Mutations in a minibinder against ETT1

The target was Enhancer of translation termination 1 (ETT1) from Yarrowia lipolytica.

Target sequence: MAKRPLGLNKANKSKKKKLDSAEKAEKAVAKEISPENDESAEPAPALTLDADEEDDMGQLESLYKNWTSSERDSPRILHGVVHECDSLLQKAKGEGLPARFHEIYAASLLDLAEFADKKKPVKKKKVKSDDVAPETSDMFVDAALERVETGLEQYPEDAGLLFVKSRALKQDIDEKMSAVSKEERKETAKKMISQLNKILEVFKLAQKHASTVTPAQLDVVEELIELSGALESVVKQSDISETTLVACEKFYNEILASEKDENTVKKAHRGVGTCKMIVADSLLDLLDDDDEDNDDTVELAKKNLKAAIEHFQKSETDEDGEFMVTLAETMIQYGNLFETESDDQKKWYGEAVKRLRQAQRLGVGKYDEMILELEDD

Starting binder sequence: SKERIRELMKKLLKLLERIEQLAEKIEELAKEGDPETVRELALKIQELDYRLMLLAFKILRLKRHGSPEEVEELEQEIERLEDEIQKLEEELEQLSKE

The predicted pose of the binder on its target:
């Protein structure tokens, strides 16, 4: 135990990954301000001479597919999708549009929120029109929620709308947390934690109606886990609650019991492993220098870390260097719980070193100093 | 710290060990057994594991602010979990005879 903790804050770096996505969206918005023409011309020729007047949804699907198949860094494509949605809405006068229309519209508004500026407290004037286009990220999220609810009034069991609803509700928590003052953060976080399980239930309902789930759709569950940790960090609550983390792990295990798609199964294994790693971190945060029962708490943490490693190993690939680092960090944390210089500690440090070297060969990070420390024991 | 709380944690750890043994037996059964039965047993084991872990956090919190009523409630929950684990152990043993 004297050679303590290489990488104690590695779980926090996983949580930071979502914040880096927000920075990418902001850079894309700055690029979007530039003129709009020639780079989108290639998709336009693919639309010539179609019967688009009779297949308006086909045209909308094609525009949306251009977005979903892209790097998702150009909001110009999304503005085109939303413009087409507005045109169809006006043409139909709000009636007779299918569930898929509402899904694409709401999803596109959510994606635009990532490129929008954050809300400013001062408005120059009150606009008396309900047709004002969203300008800030929170306005885009609110518009997406309204669109989803409009669709669900007509199609209450539509899986696509329910998946988008779960995304929108999660993103709404992000907007509310970013808008509050430093003094309000703790109380607001307590309220938002209590709502995370409700969002998971919307996601589960979507999955039930879809009869399956894709790896991309599971991103919402991963985001709920990360948001749960972020909110609990604000509240300074280091214990596992029954709400989000336990419910997400249970859901991932239900997926493992029923799903057959290899990529979905691997993502669920990573989900269970992440949940167990967070449980172990929470247990270790509860250690008290004066508590004679610390050995029991450490034993529980060891059980969770070993289970996390086993699940992570079932989802391991030769091409994912970022994940190799996550697995290595978990192995180091597990090794730290064994006696200094023990055979078990050396074994798990050795397993971590294997993954760190492989990640470096894939161009992910530089770990030479850490490897030397792990091997020098 | 209270002796009852310490005994709760030790009993919880023993129940987790029994769950691990059940999981190992289920993996062996999966090689020859009915896939639906194996899936149902695995889900029951995972549910018990979740409940035990939730209970572990409650026990650790009691070390700081525990009341006799809260300790008694957790003792009763441990007994219910032990009964459920024993029922699964009996179910698995019955399936091994088939």
């Amino acid at each position: 135990m004297a050679k303590r903790p290489l990488g104690l804050n590695k779980a926090n770096k996983s949580k930071k990954k979502k914040l880096d996505s927000a920075e990418k969206a902001e850079k894309a918005v700055a690029k979007e301000i530039s003129p709009e023409n020639d780079e989108s011309a290639e998709p336009a020729p693919a639309l010539t001479l179609d019967a688009d007047e009779e297949d308006d949804m086909g045209q909308l699907e094609s525009l949306y597919k251009n977005w979903t198949s892209s790097e998702r860094d150009s909001p110009r494509i999304l503005h085109g999708v939303v413009h087409e949605c507005d045109s169809l809405l006006q043409k139909a006068k709000g009636e007779g549009l299918p569930a898929r229309f509402h899904e694409i519209y709401a999803a596109s508004l959510l994606d635009l929120a990532e490129f929008a500026d954050k809300k400013k407290p001062v408005k120059k004037k009150k606009v008396k029109s309900d047709d004002v286009a969203p300008e800030t990220s929170d306005m885009f999220v609110d518009a997406a929620l309204e669109r989803v609810e409009t669709g669900l009034e007509q199609y209450p069991e539509d899986a696509g709308l329910l998946f988008v609803k779960s995304r929108a509700l999660k993103q709404d928590i992000d907007e509310k947390m970013s808008a509050v003052s430093k003094e309000e953060r703790k109380e607001t976080a307590k309220k938002m934690i209590s709502q995370l399980n409700k969002i998971l239930e919307v996601f589960k309902l979507a999955q039930k109606h879809a009869s399956t789930v894709t790896p991309a759709q599971l991103d919402v569950v991963e985001e709920l886990i990360e948001l749960s940790g972020a909110l609990e960090s604000v509240v300074k609550q280091s214990d596992i609650s029954e709400t989000t983390l336990v419910a997400c792990e249970k859901f991932y295990n239900e997926i493992l019991a029923s799903e057959k798609d290899e990529n979905t199964v691997k993502k669920a294994h990573r989900g269970v492993g992440t949940c167990k790693m967070i449980v172990a971190d929470s247990l270790l945060d509860l250690l008290d220098d004066d508590d004679e029962d610390n050995d029991d708490t450490v034993e529980l943490a060891k059980k969770n870390l070993k289970a996390a490693i086993e699940h992570f190993q079932k989802s391991e690939t030769d091409e994912d260097g970022e994940f190799m680092v996550t697995l290595a960090e978990t192995m180091i944390q597990y090794g730290n719980l064994f006696e200094t210089e023990s055979d078990d500690q050396k074994k798990w440090y050795g397993e971590a070193v294997k993954r760190l070297r492989q990640a470096q060969r894939l161009g992910v990070g530089k770990y030479d100093e850490m490897i030397l420390e792990l091997e020098d024991d | 710290s209270k002796e009852r709380i310490r005994e709760l944690m030790k009993k919880l750890l023993k129940l987790l060990e029994r769950i691990e043994q059940l999981a190992e037996k289920i993996e062996e059964l999966a090689k020859e057994g009915d896939p639906e039965t194996v899936r149902e047993l695995a889900l029951k084991i995972q549910e018990l594991d979740y409940r035990l872990m939730l209970l572990a956090f409650k026990i650790l919190r009691l070390k700081r602010h525990g009341s006799p009523e809260e300790v008694e409630e957790l003792e009763q929950e441990i007994e219910r979990l032990e009964d459920e684990i024993q029922k699964l152990e009996e179910e698995l043993e019955q399936l091994s005879k088939e």

Nothing was measured in the laboratory: all structures and binding effects were computational predictions.

The first trial combined Leu54Arg and Arg61Ser in the binder's second helix. Leu54 had rested against target Glu242 and Val246, and Arg61 had formed a salt bridge with target Asp239. The pair was predicted to be about binding-neutral, so the starting design remained the template, the best design so far. Arg54 paired with target Glu242, while Ser61 made no lasting contact. One salt bridge may simply have compensated for another.

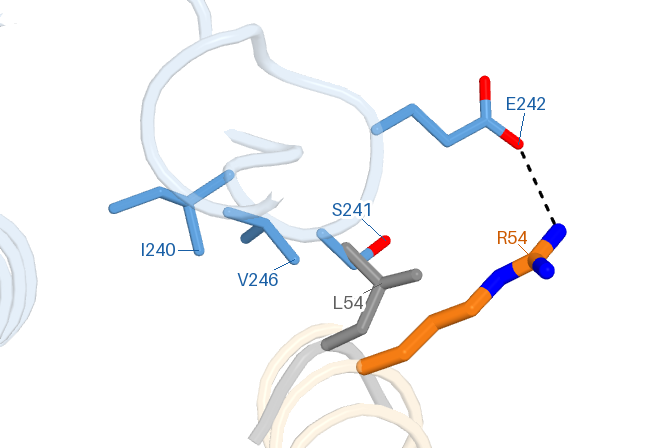
Leu54Arg beside target Ile240, Ser241, Glu242 and Val246, with the old side chain gray, the new one orange and target residues blue. The close-ups each come from a single predicted structure, whose polar contacts are dashed; the discussion ignores those that don't recur across predictions.

The second trial made Ala42Ser and Asp49Glu in the same helix. Ala42 had no steady partner, while Asp49 paired with target Lys276 but lay near the like-charged Glu249. With both mutations in place, the modelled binder appeared to outbind the template slightly, and replaced it. Ser42 stayed unengaged, and Glu49 kept the salt bridge without the close approach to target Glu249. Its extra reach may have eased repulsion, although neither mutation was tested alone.

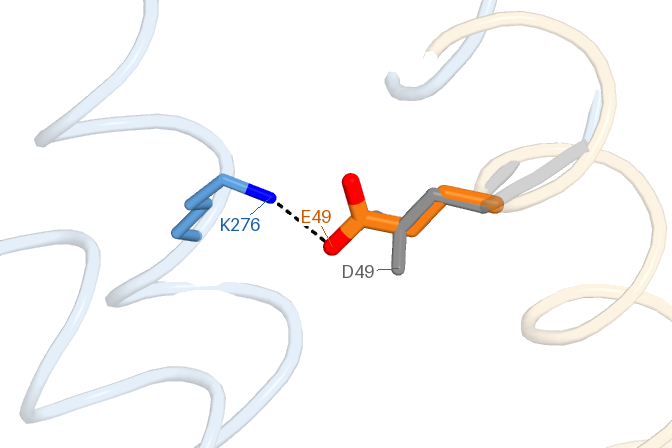
Asp49Glu beside target Lys276.

The third trial joined Met9Ile, in the first helix, to the reversion Ser42Ala. Met9 had leaned on target Asp296, whereas Ser42 had no partner. Together the mutations strongly disfavored predicted binding and were dropped. Ile9 still touched target Asp296, but binder Phe57 lost target Leu286. A β-branched side chain may have suited the helix less well, though the contacts hardly explained so large an effect.

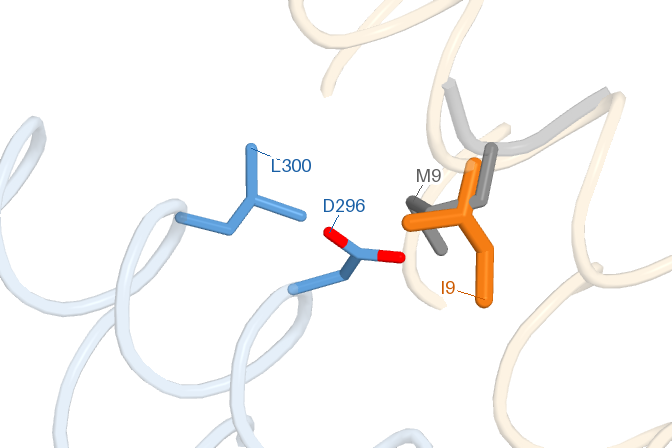
Met9Ile beside target Asp296 and Leu300.

The fourth trial paired Ser42Ala with Lys58Arg, at second-helix positions lacking steady target contact. The variant was expected to bind about on par with the template, which stayed. Neither new residue engaged the target. The result suggested that Ser42 was dispensable, casting suspicion on Ile9 in the preceding trial.

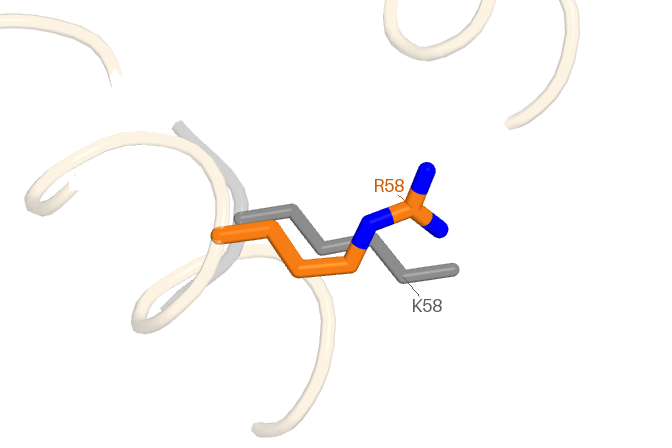
Lys58Arg, with no target residue near enough to be drawn.

The fifth trial built Ser42Ala and Leu54Tyr into the template, where Ser42 was unengaged and Leu54 lay against target Val246. The variant was predicted to be the slightly stronger binder and became the template. Tyr54 only grazed target Asp239 and Ile240, but binder Leu16 reached target Lys303, and binder Glu27 paired with target Lys314. Any benefit may have come indirectly, through the seating of the first helix.

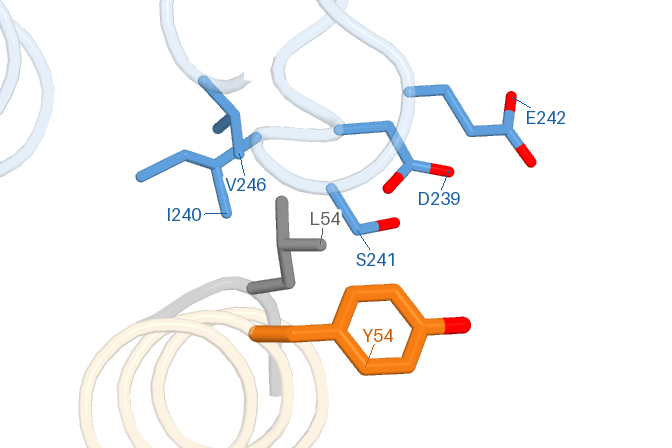
Leu54Tyr beside target Asp239, Ile240, Glu242 and Val246.

The sixth trial made Leu13Ile and Tyr54Leu. In the first helix, Leu13 had nestled among target Asp296, Glu299, Leu300 and Lys303, while Tyr54 made only glancing contact. The pair was a predicted loss for binding and was not kept. Ile13 retained only target Asp296 and Leu300, Leu54 returned to target Glu242 and Val246, and the recent gains at binder Leu16 and Glu27 vanished. Poorer packing along the first helix was a plausible cause.

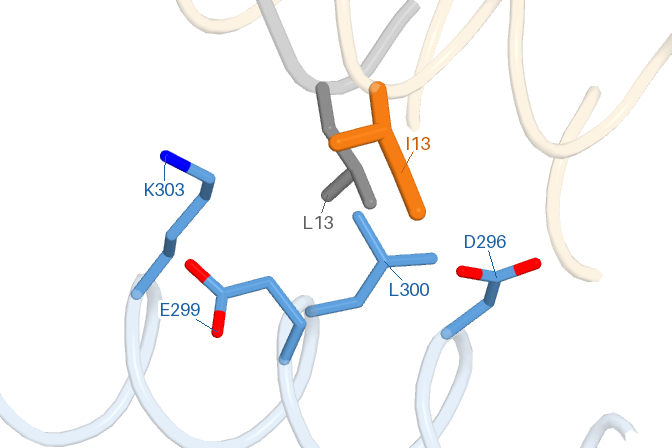
Leu13Ile beside target Asp296, Glu299, Leu300 and Lys303.

The seventh trial combined Glu40Arg, Lys44Arg and Tyr54Leu in the second helix. Of the old residues, only Tyr54 had even brushed the target. With these in place, the modelled binder appeared to underperform the template, which was retained. Neither arginine found a partner, and Leu54 met target Glu242 and Val246. The contacts of binder Leu16 and Glu27 disappeared again, which may have mattered, as may the altered surface charge.

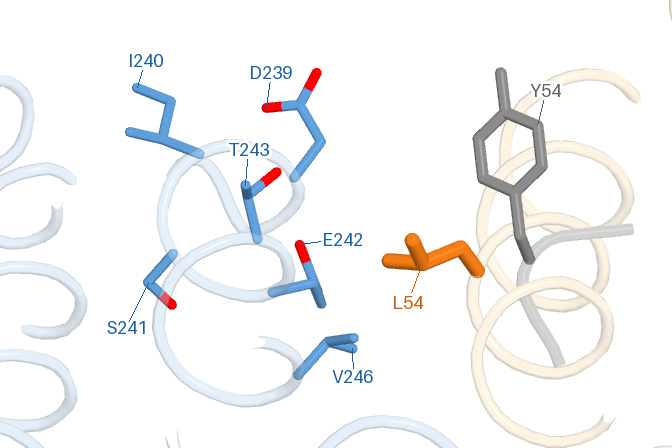
Tyr54Leu beside target Asp239, Ile240, Glu242 and Val246.

The eighth trial coupled Leu12Phe, in the first helix, with Tyr54Leu. Leu12 had skimmed target Leu300, as Tyr54 had target Asp239 and Ile240. These mutations at the margin of the binding region strongly disfavored predicted binding and were discarded. No reliable bound arrangement emerged, so new contacts could not be assigned. Conceivably there was too little room for a rigid ring at binder position 12.

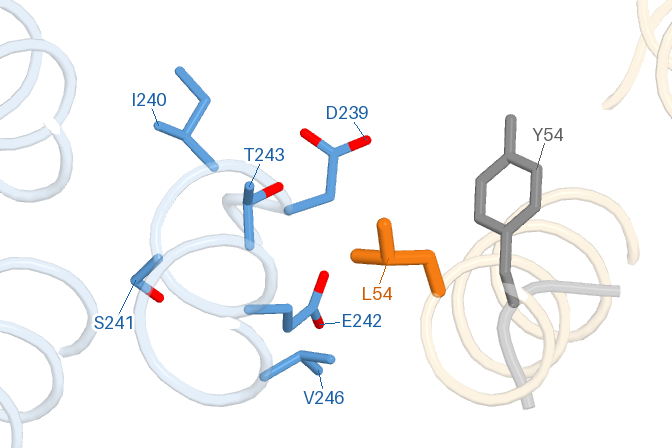
Tyr54Leu with target Asp239 through Thr243 and Val246.

The ninth trial made Met9Phe and again replaced the lightly engaged Tyr54 through Tyr54Leu. Met9 had lain against target Asp296 and Leu300. The variant was expected to bind more weakly than the template and was set aside. Phe9 touched target Asp296 and Thr297, Leu54 met target Glu242 and Val246, and binder Leu16 and Glu27 lost their partners. Giving up nonpolar contact with target Leu300 may have contributed.

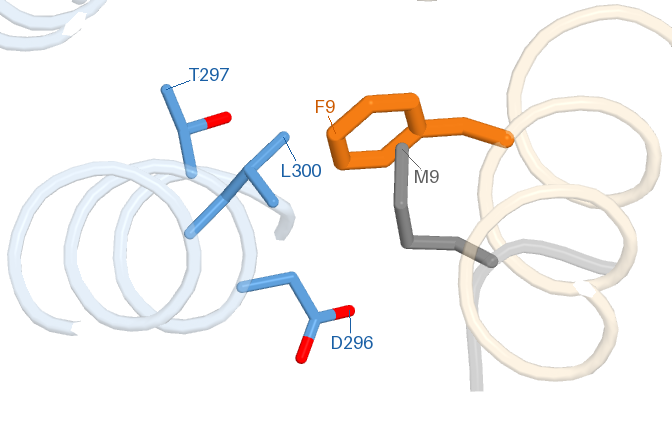
Met9Phe beside target Asp296, Thr297 and Leu300.

The tenth trial built Gln46His and Tyr54Leu into the template's second helix. Gln46 had hydrogen-bonded to target Asn253, and Tyr54 had grazed target Asp239 and Ile240. The variant was computed to be the stronger binder and became the template. His46 lay against target Asn253 without the hydrogen bond, and Leu54 touched target Thr243. Binder Glu47 and Tyr50 gained packing against target Lys250 and Ala247, respectively, so the helix may have settled more favorably.

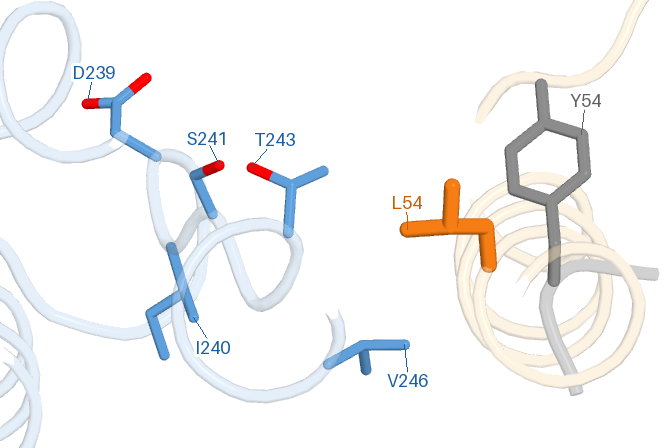
Tyr54Leu beside target Asp239, Ile240, Thr243 and Val246.

The eleventh trial made Leu16Met and His46Gln. Leu16, in the first helix, had scarcely reached target Leu300, and His46 had rested on target Asn253. The pair was a large predicted loss for binding and was dropped. Met16 settled against target Leu300 and Gln46 kept target Asn253, but binder Glu49 lost its salt bridge to target Lys276. The new packing of binder Glu47 and Tyr50 also went, suggesting a loosened second helix.

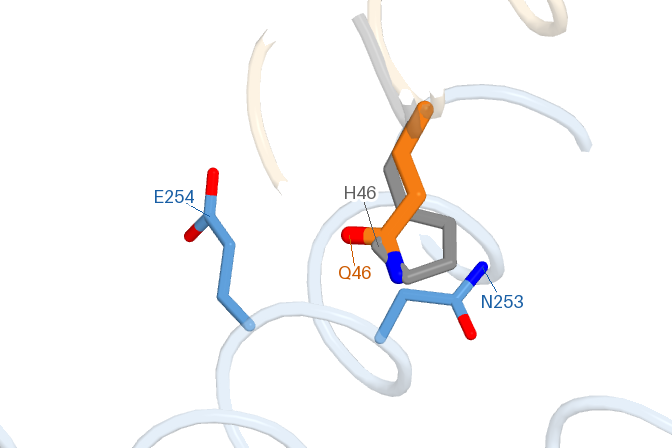
His46Gln beside target Asn253 and Glu254.

The twelfth trial combined Ala23Glu and Glu24Arg, at unengaged first-helix positions, with His46Gln opposite target Asn253. With all three in place, the modelled binder appeared to underperform the template and was not kept. Glu23 and Arg24 found no partners, and Gln46 still touched target Asn253. Binder Leu13 lost target Glu299, Leu300 and Lys303, while binder Glu17 approached the like-charged Glu299. These costs may have outweighed new salt bridges from binder Arg6 and Lys10.

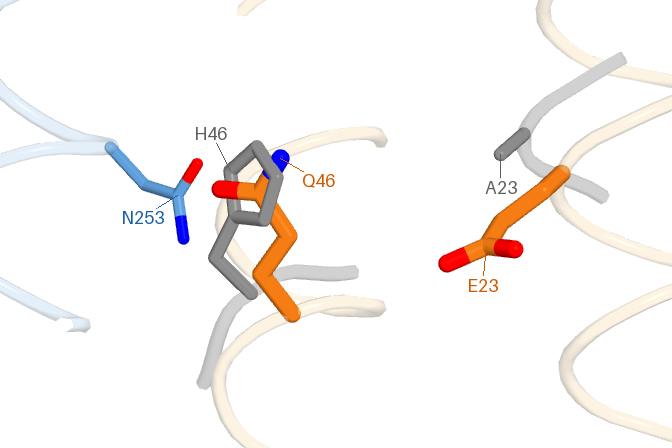
His46Gln and Ala23Glu, shown with target Asn253.

The thirteenth trial joined His46Gln to Phe57Met. His46 had touched target Asn253, and Phe57, further along the second helix, had covered target Glu242, Val279, Ser282, Leu283 and Leu286. These mutations within the binding region favored predicted binding and were carried forward. Gln46 kept its partner, Met57 retained target Val279, Ser282 and Leu283, and the binder shifted. Its Tyr50 gained target Leu245 and Glu249, while its Arg6 and Met9 left target Asp293 and Asp296. Flexible methionine may have permitted a better seating, though its effect was not isolated.

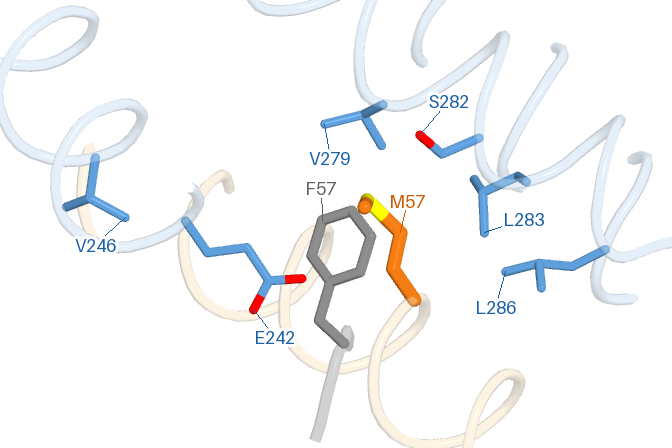
Phe57Met beside target Glu242, Val279, Ser282, Leu283 and Leu286.

The fourteenth trial made Met53Val and Met57Phe in the second helix. Met53 had stretched across target Leu300, Lys303 and Asn304, and Met57 across target Val279, Ser282 and Leu283. The variant was expected to bind more weakly than the template, which stayed. Val53 reached only target Val279, Phe57 recovered its former contacts, and binder Leu43 lost target Asn253 and Ala257. Valine was probably too short for methionine's role, but the restored ring could also have contributed.

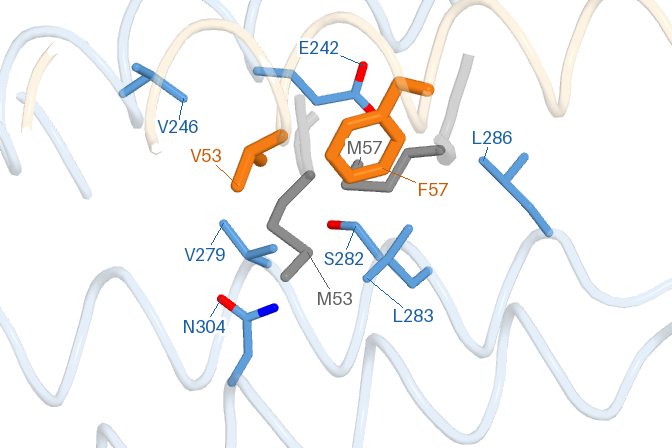
Met57Phe and Met53Val beside target Val279, Ser282, Leu283, Leu286 and Asn304.

The fifteenth trial built the neighboring Ala56Val and Met57Phe into the template. Ala56 had just brushed target Leu300, and Met57 had occupied the patch around target Leu283. The variant was predicted to be much the weaker binder and was discarded. Val56 pressed against target Leu300 and Phe57 added target Leu286, but binder Tyr50 lost target Leu245 and its hydrogen bond to the backbone of target Cys275. The combined bulk may have pushed the helix out of position.

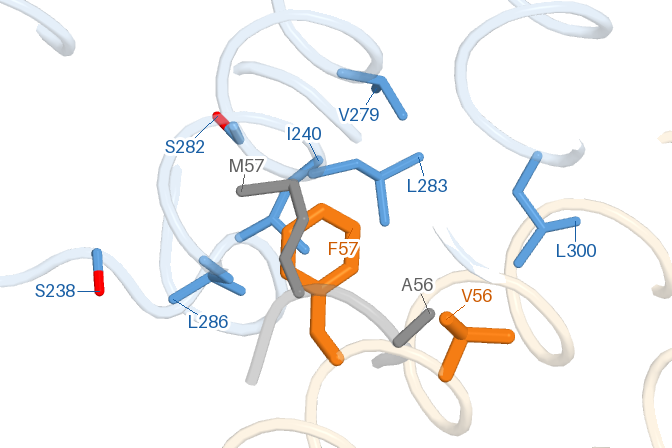
Met57Phe and Ala56Val beside target Val279, Ser282, Leu283, Leu286 and Leu300.

The best design was therefore that of the thirteenth trial. It differed from the start only by Asp49Glu and Phe57Met, yet its predicted binding was far better and its interface was modelled with confidence.

Final binder sequence: SKERIRELMKKLLKLLERIEQLAEKIEELAKEGDPETVRELALKIQELEYRLMLLAMKILRLKRHGSPEEVEELEQEIERLEDEIQKLEEELEQLSKE

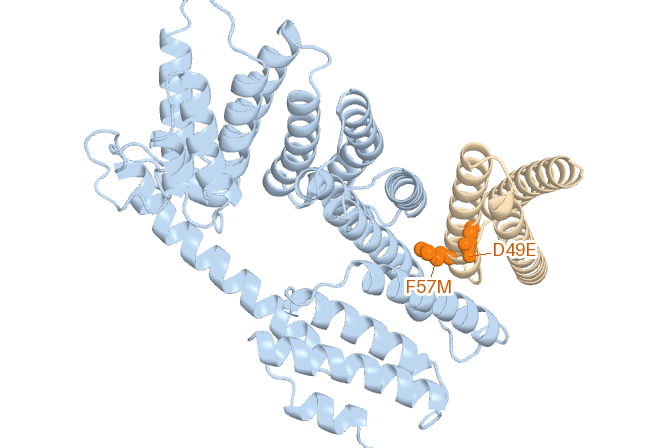
The final complex, with the target pale blue, the binder pale orange and the side chains that differ from the start as orange spheres.

The predictions favored an interface carried mainly by the binder's second helix. Its aromatic Tyr50 lay among target Leu245, Val246, Glu249, Lys276 and Val279 and hydrogen-bonded to the Cys275 backbone. Flexible, nonpolar Met53 and Met57 covered the patches around target Leu300 and Leu283, supported by binder Leu43, Leu54 and Leu60, and by Leu13 from the first helix. Binder position 46 accommodated glutamine or histidine against target Asn253.

Complementary charges surrounded this core. Binder Arg6, Lys58, Arg61 and Lys63 met the target's acidic Glu232, Asp239, Glu242 and Asp291 to Asp293 loop, while binder Glu20 and Glu47 paired with target Lys303 and Lys250. Binder Glu49 was retained, although its salt bridge was absent from the final model. The predictions generally disfavored variants with β-branched residues at binder positions 9, 13, 53 or 56, or with phenylalanine introduced at 9, 12 or 57, though each came with another mutation. Overall, they favored leucine and methionine around a central tyrosine, a small residue at position 56, and charges placed within reach of an opposite partner.